Client: One phenylalanine on a helix of this target, a universal stress protein from Bacteroidota, is ringed by side chains from my 66-residue minibinder.

The target is: MQNILVAVAKESSAQTLVEHAARFAAAFGAKLWLIHIAPPDPDFVGFDVGPQSVRDQEAAEMREEHRFVQTFARQLTARDIKAEGLLIQGAMVETLLEEAQKLACEMIVVGSHQHSTLANLFSESTSSSLFRKSKIPLLVVPLEDA

The starting binder is: DESFRLRSSKEAFKRFVKRNPHLLKAERKDGRLVLTPESKTGFKYRFIVKDEGDYVTVDIYDLSED

Modelled complex:
């Protein structure tokens, strides 16, 4: 196994997800692609439609999200685990599947919050859609709620 | 004491196993397929494969906890 895609969200449990993915990648000698997917920009047609203060805040949030995933990649690289951090705009499931194919990934790693029966049913909505459409296995890591 | 769960279509899982023959030692135990990947870093996992009909689930146990 050469490439593993890891869907990372900006949340406190991201450290747990990344650590489990890293141990798994080390077992296979694989590279981790840590991807965070941001929603598409709502208005490329009109360029800068909102107030300047709103645009500045959105740009700052995007930089912070990119830095968040890159920090994990740098920490893993410092421990001799091959990793890269990516921020990509797009629809969640479609973008994950496209990047997994582009990068020749053999597995997608996602997190799941499983503290109750109802939470399990509802917290898996993205994972369920990804599972139905994915041509490669999904590794589902149980995460604790914050 | 923690386990991971892999979910896959049968076709996707067969391709995964076929593409990783040197990392997986296969045996049958209690009617299930057990895979034991060999790790270059000394981490060990046990994959217990369950056929769910339309898909497979794989319980992954970290044996490095000893």
């Amino acid at each position: 196994m050469q490439n593993i895609l890891v869907a990372v969200a900006k949340e406190s449990s991201a450290q747990t997800l990344v650590e489990h993915a890293a141990r798994f990648a080390a077992a296979f000698g694989a590279k981790l692609w840590l991807i965070h997917i941001a929603p598409p920009d709502p208005d490329f047609v009109g360029f800068d439609v909102g107030p300047q203060s709103v645009r500045d805040q959105e740009a700052a949030e995007m930089r912070e999200e990119h830095r968040f995933v890159q920090t994990f990649a740098r920490q893993l690289t410092a421990r001799d685990i091959k990793a890269e951090g990516l921020l990509i705009q797009g629809a969640m499931v479609e973008t994950l599947l496209e990047e997994a194919q582009k990068l020749a990934c053999e597995m997608i790693v996602v997190g799941s919050h499983q503290h109750s029966t109802l939470a399990n049913l509802f917290s898996e909505s993205t994972s369920s859609s990804l599972f139905r459409k994915s041509k490669i296995p999904l590794l589902v890591v149980p995460l604790e709620d914050a | 004491d923690e386990s991971f769960r892999l979910r896959s279509s049968k076709e996707a899982f067969k391709r995964f196993v076929k593409r990783n023959p040197h990392l997986l030692k296969a045996e049958r135990k209690d009617g299930r397929l057990v895979l034991t990947p060999e790790s270059k870093t000394g981490f060990k996992y046990r994959f217990i494969v369950k056929d769910e009909g339309d898909y497979v689930t794989v319980d992954i146990y970290d044996l490095s906890e000893d």

Consultant: That is target F28, part of a hydrophobic patch with F24, M107 and P137. Nearby, the binder's first strand pairs with target L138 and V140. All structures and binding changes here are computed predictions, not lab measurements.

Client: Each trial is compared with the parent, the best design so far. Up, down or flat: binding after L6Y?

Consultant: Down, as predicted. Binder L6, on the pairing strand, rests against target M107 and P137. With tyrosine, the model cannot place the binder reliably, perhaps because the ring is too bulky.

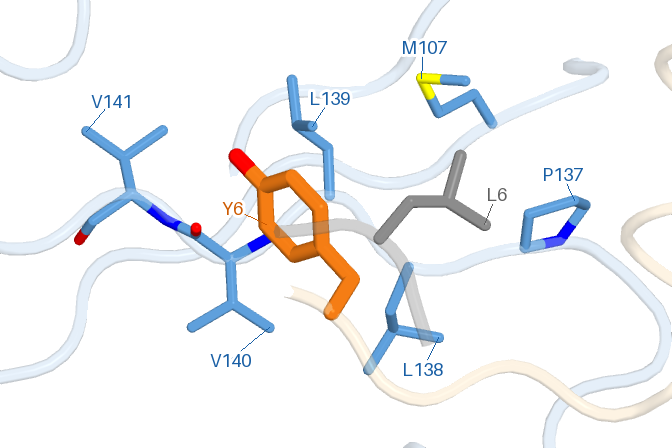
L6Y laid onto the parent's pose near target M107 and P137, with the old side chain gray, the new one orange and target residues blue. Each close-up shows one of several predicted models, with close polar atoms joined by dashes; the discussion ignores those that don't recur across predictions.

Client: Is E2K/F43M/Y45N an upgrade over the parent?

Consultant: No, a predicted downgrade, with no dependable pose. Binder E2 and F43 contribute little contact, whereas Y45 lies against target R23, F24 and A27 and hydrogen-bonds to the R23 backbone. Losing that ring is the likeliest cause, though it is not isolated.

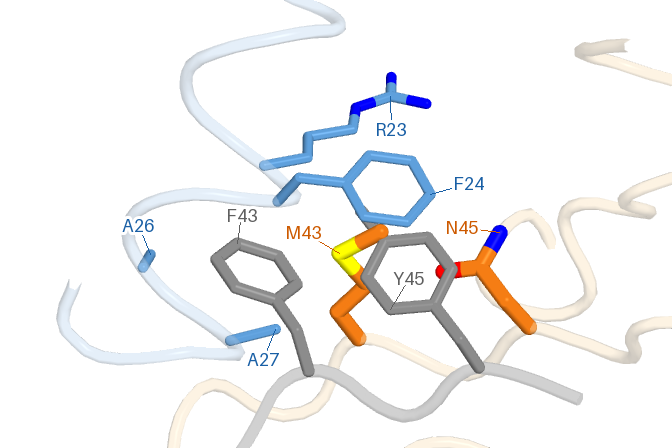
F43M and Y45N beside target R23, F24, A26 and A27.

Client: I'm deciding whether to order R15H. Does it bind better or worse?

Consultant: Worse, by prediction, and its placement is uncertain. From the binder's first helix, R15 hydrogen-bonds to the backbone of target K135. Histidine may be too short to do that.

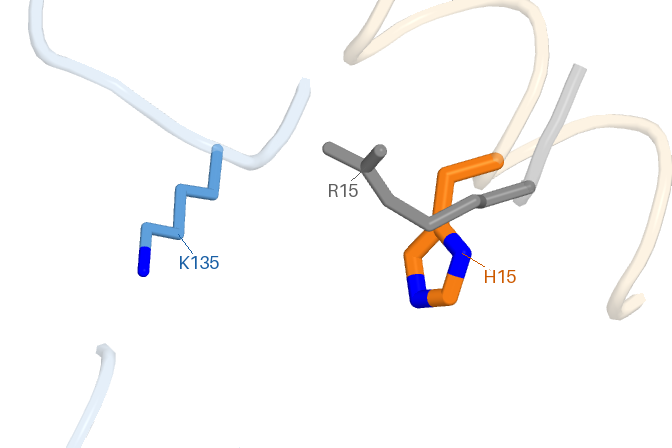
R15H beside target K135.

Client: Is A12G a stronger or weaker binder?

Consultant: Neither; it is modelled about on par. Binder A12, in the same helix, touches target K135 and I136, while glycine only grazes K135 and P137. The methyl group seems dispensable.

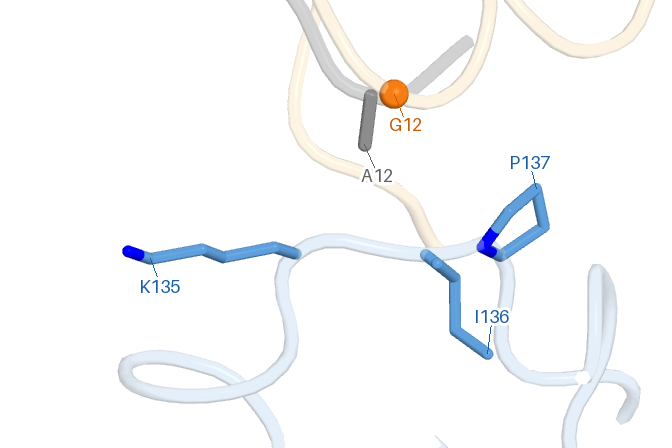
A12G beside target K135, I136 and P137.

Client: Is F16Y an upgrade?

Consultant: No, a computed downgrade, with no trustworthy pose. Binder F16 nestles among target M1, F28, M107 and P137. An added hydroxyl probably lacks room or a partner in those oily surroundings.

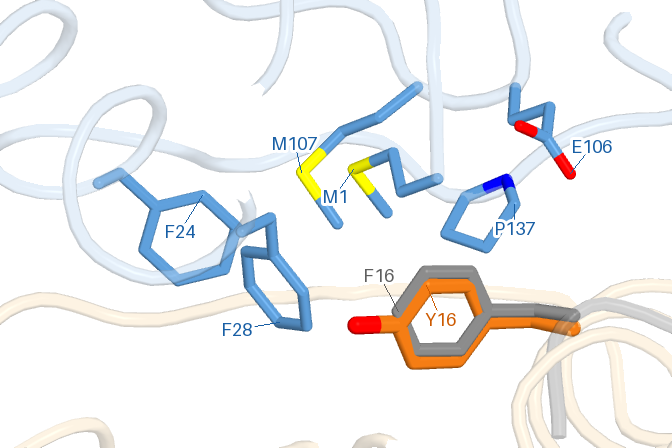
F16Y among target M1, F28, M107 and P137.

Client: And F47Y: up, down or flat?

Consultant: Predicted down, again without a reliable placement. Binder F47, on the fourth strand, meets target F24 and F28. Burying a hydroxyl against those rings would plausibly be costly.

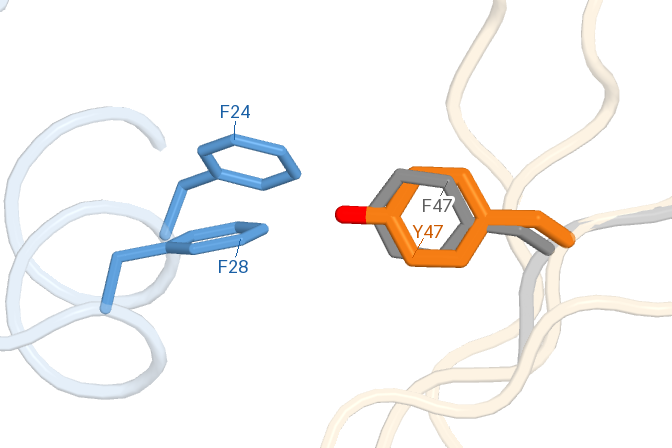
F47Y beside target F24 and F28.

Client: Does R7I improve on the parent?

Consultant: Yes, it is a predicted upgrade and becomes the parent. Binder R7 leans on target F131 and pairs with the L138 backbone. Isoleucine keeps both and adds L118 and V140, while binder Y55 and T57 also reach L118. A strand-favoring aliphatic side chain seems to suit this nonpolar patch.

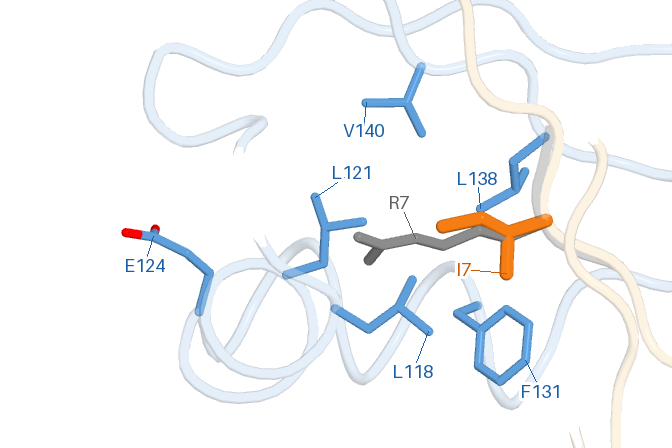
R7I among target L118, F131, L138 and V140.

Client: Should I expect better or worse binding if I order T41N?

Consultant: Expect about the same. Binder T41, in a loop, skims target A26 and A27, and asparagine skims only A26. Little contact is at stake.

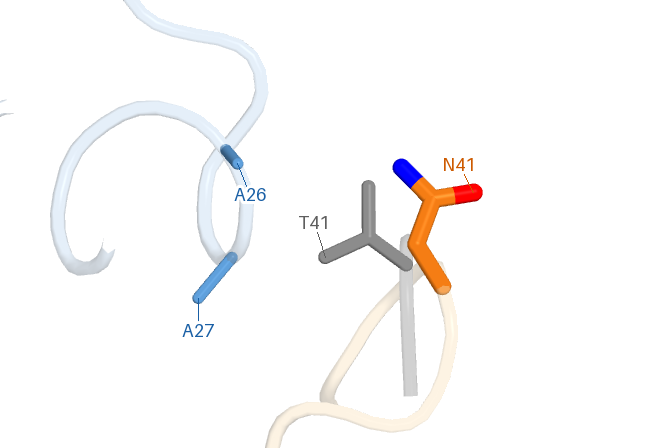
T41N beside target A26 and A27.

Client: Is S3Y stronger or weaker?

Consultant: About level, in the prediction. Serine or tyrosine, this early strand position hardly reaches target P142, so the ring adds little.

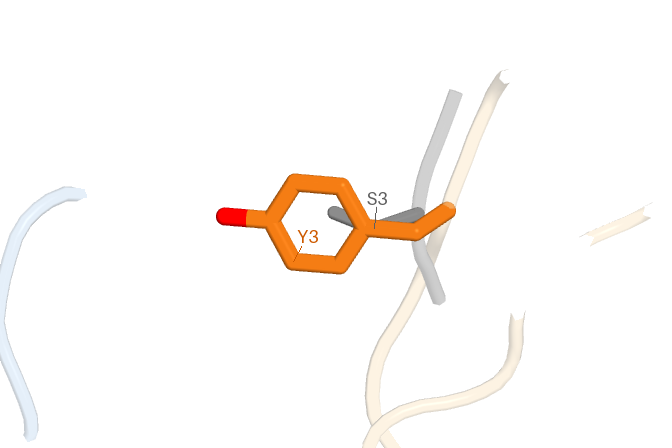
S3Y, with no target residue close enough to be drawn.

Client: Is S9W/N20I/T57D an upgrade?

Consultant: No, a large predicted downgrade, with no credible pose. Binder S9 only brushes target F131, N20 hydrogen-bonds to the target's M1 backbone, and T57 contacts target L118. Added bulk, a lost hydrogen bond or a charge beside leucine could each be responsible.

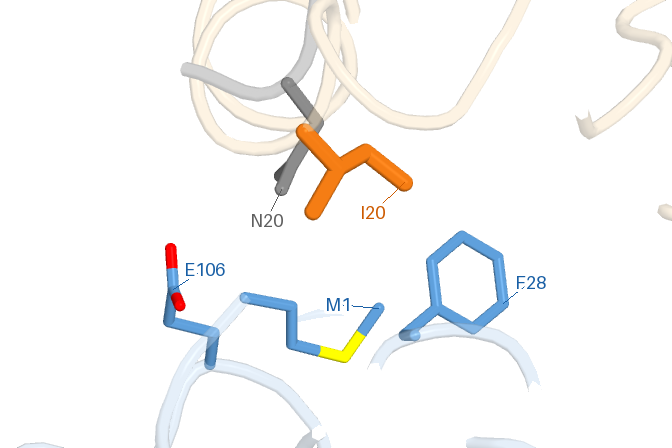
N20I laid onto the parent's pose near target M1, F28 and E106.

Client: Up, down or flat for F43M alone?

Consultant: Flat, as modelled. In this parent, binder loop residue F43 covers target R23, A26 and A27; methionine retains only R23. That tolerance suggests F43M was not the main problem in E2K/F43M/Y45N, although the parent differs.

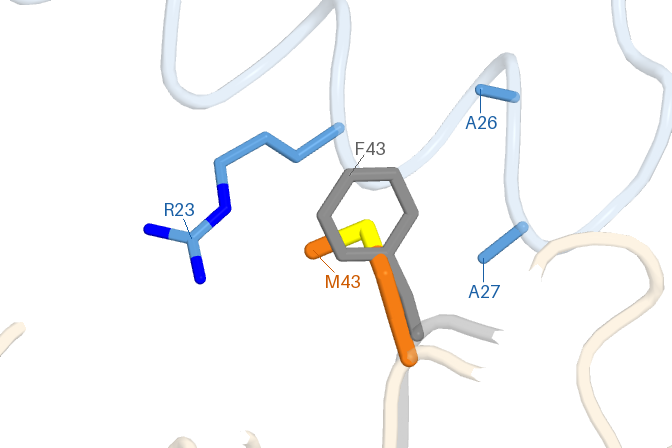
F43M beside target R23, A26 and A27.

Client: Is R5I an upgrade over the parent?

Consultant: Yes, a predicted upgrade, and it is carried forward. Binder R5 pairs with target V140 through its backbone. Isoleucine preserves that and adds contact with target S116. Binder F4 gains target V141, though I7 loses V140 and other contacts shift. Branching near the backbone may steady the pairing strand.

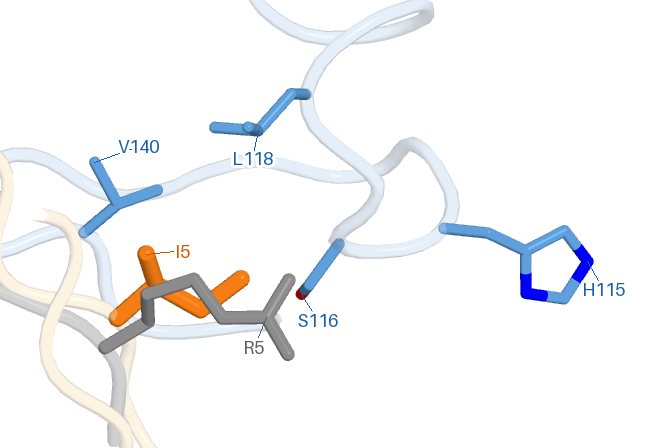
R5I beside target S116, L118 and V140.

Client: If I order E2P/S3D/F43V, is binding better or worse?

Consultant: Predicted binding improves, making this the parent. Proline gives up the hydrogen bond that binder E2 now makes to target H20, and D3, like serine, scarcely meets target P142. V43 touches target R23, whereas F43 has no steady contact in the R5I design. These mixed changes neither explain the gain nor single out a substitution.

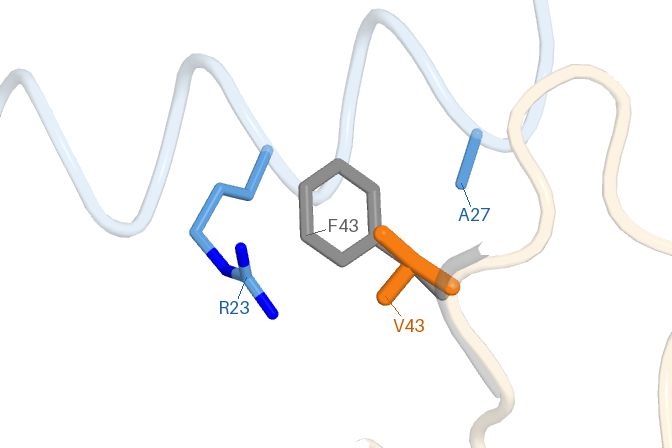
F43V beside target R23 and A27.

Client: Is D1M/I7F/V43K stronger or weaker?

Consultant: Weaker, by prediction. Binder residue 1 gains target H115 and P142, and K43 still touches target R23. But F7 trades target F131 and the L138 backbone bond for P137, and binder F4 loses target H20, L139 and V141. The large ring may dislodge the strand, though its effect is not isolated.

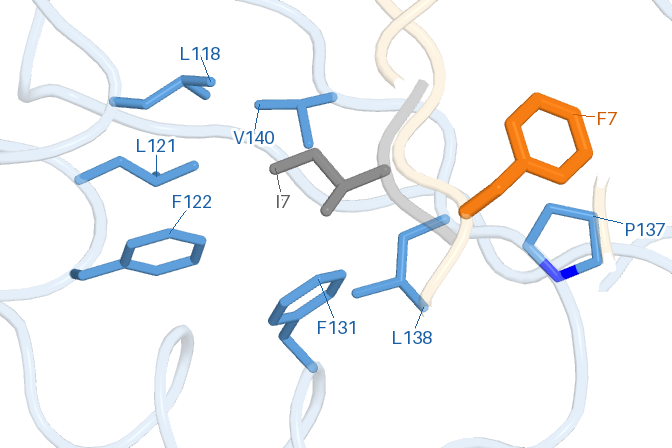
I7F near target F131, P137, L138 and V140.

Client: Is I7L/Y55I/D62E an upgrade?

Consultant: No, more of a predicted sidegrade. Binder L7 keeps target F131 and the L138 backbone bond, and packs against L138 and V140. Binder I55 retains target F122 and F131 but loses L118, while E62 preserves the salt bridge to target R23. The essential chemistry appears to survive.

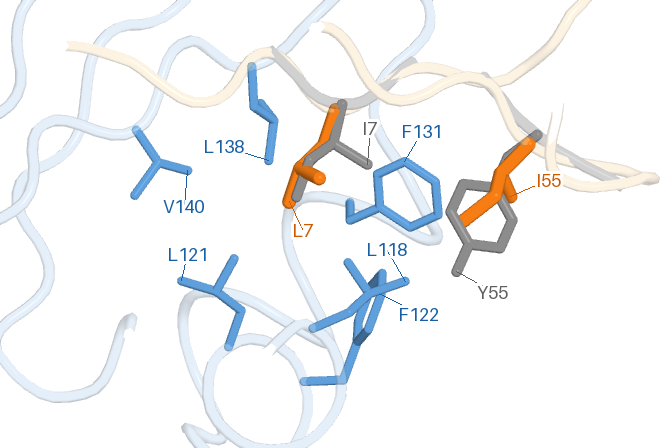
I7L and Y55I among target L118, F122, F131, L138 and V140.

Client: Binding after F4L/K40P/T41K: up, down or flat?

Consultant: Predicted flat. Binder L4 holds target H20, L139 and V141 but loses F24. Proline, lacking an amide hydrogen, drops binder K40's backbone bond to target A27, along with its contacts to F28 and G29. K41 leaves target A26 and A27 and just grazes D80. Gains elsewhere, including a salt bridge from binder R19 to target E106, may compensate.

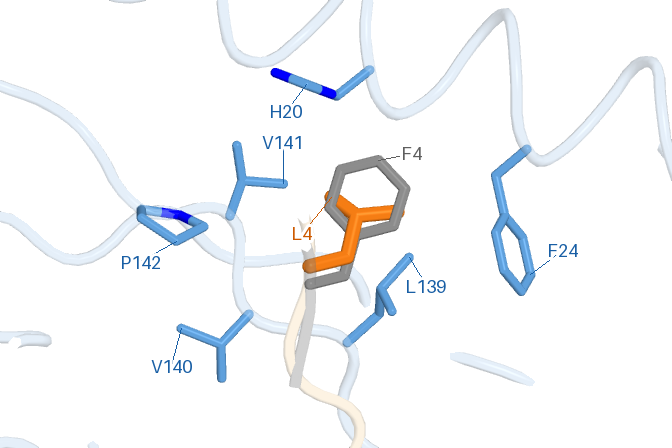
F4L beside target H20, F24, L139 and V141.

Client: Which design comes out best overall?

Consultant: The one carrying E2P/S3D/R5I/R7I/F43V. It is predicted to bind far better than the start, with a confidently modelled interface.

Its sequence is: DPDFILISSKEAFKRFVKRNPHLLKAERKDGRLVLTPESKTGVKYRFIVKDEGDYVTVDIYDLSED

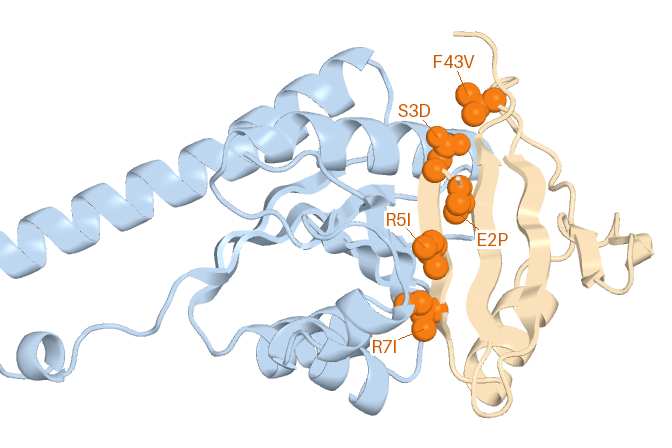
The whole final complex, with the target pale blue, the binder pale orange and side chains that differ from the start as orange spheres.

Client: So what does this target want from a binder?

Consultant: The predictions favor a strand paired with target L138 and V140, with isoleucine at binder positions 5 and 7 and leucine at 6. Leucine at 7 also passes, in combination. Hydrophobic residues at binder 4 and 55 cover target L139 and F131, respectively.

Around target F24, F28 and M107, they favor keeping binder F16, Y45 and F47. At the edges, the best design retains binder R15 and N20 for hydrogen bonds to the target backbone, and an acid at 62 opposite target R23. Binder positions 3, 12, 41 and 43 look more forgiving.

They argue against tyrosine at binder 6, 16 or 47 and histidine at 15. Y45N, I7F, S9W, N20I and T57D also warrant caution, though each is disfavored only in combination with other substitutions.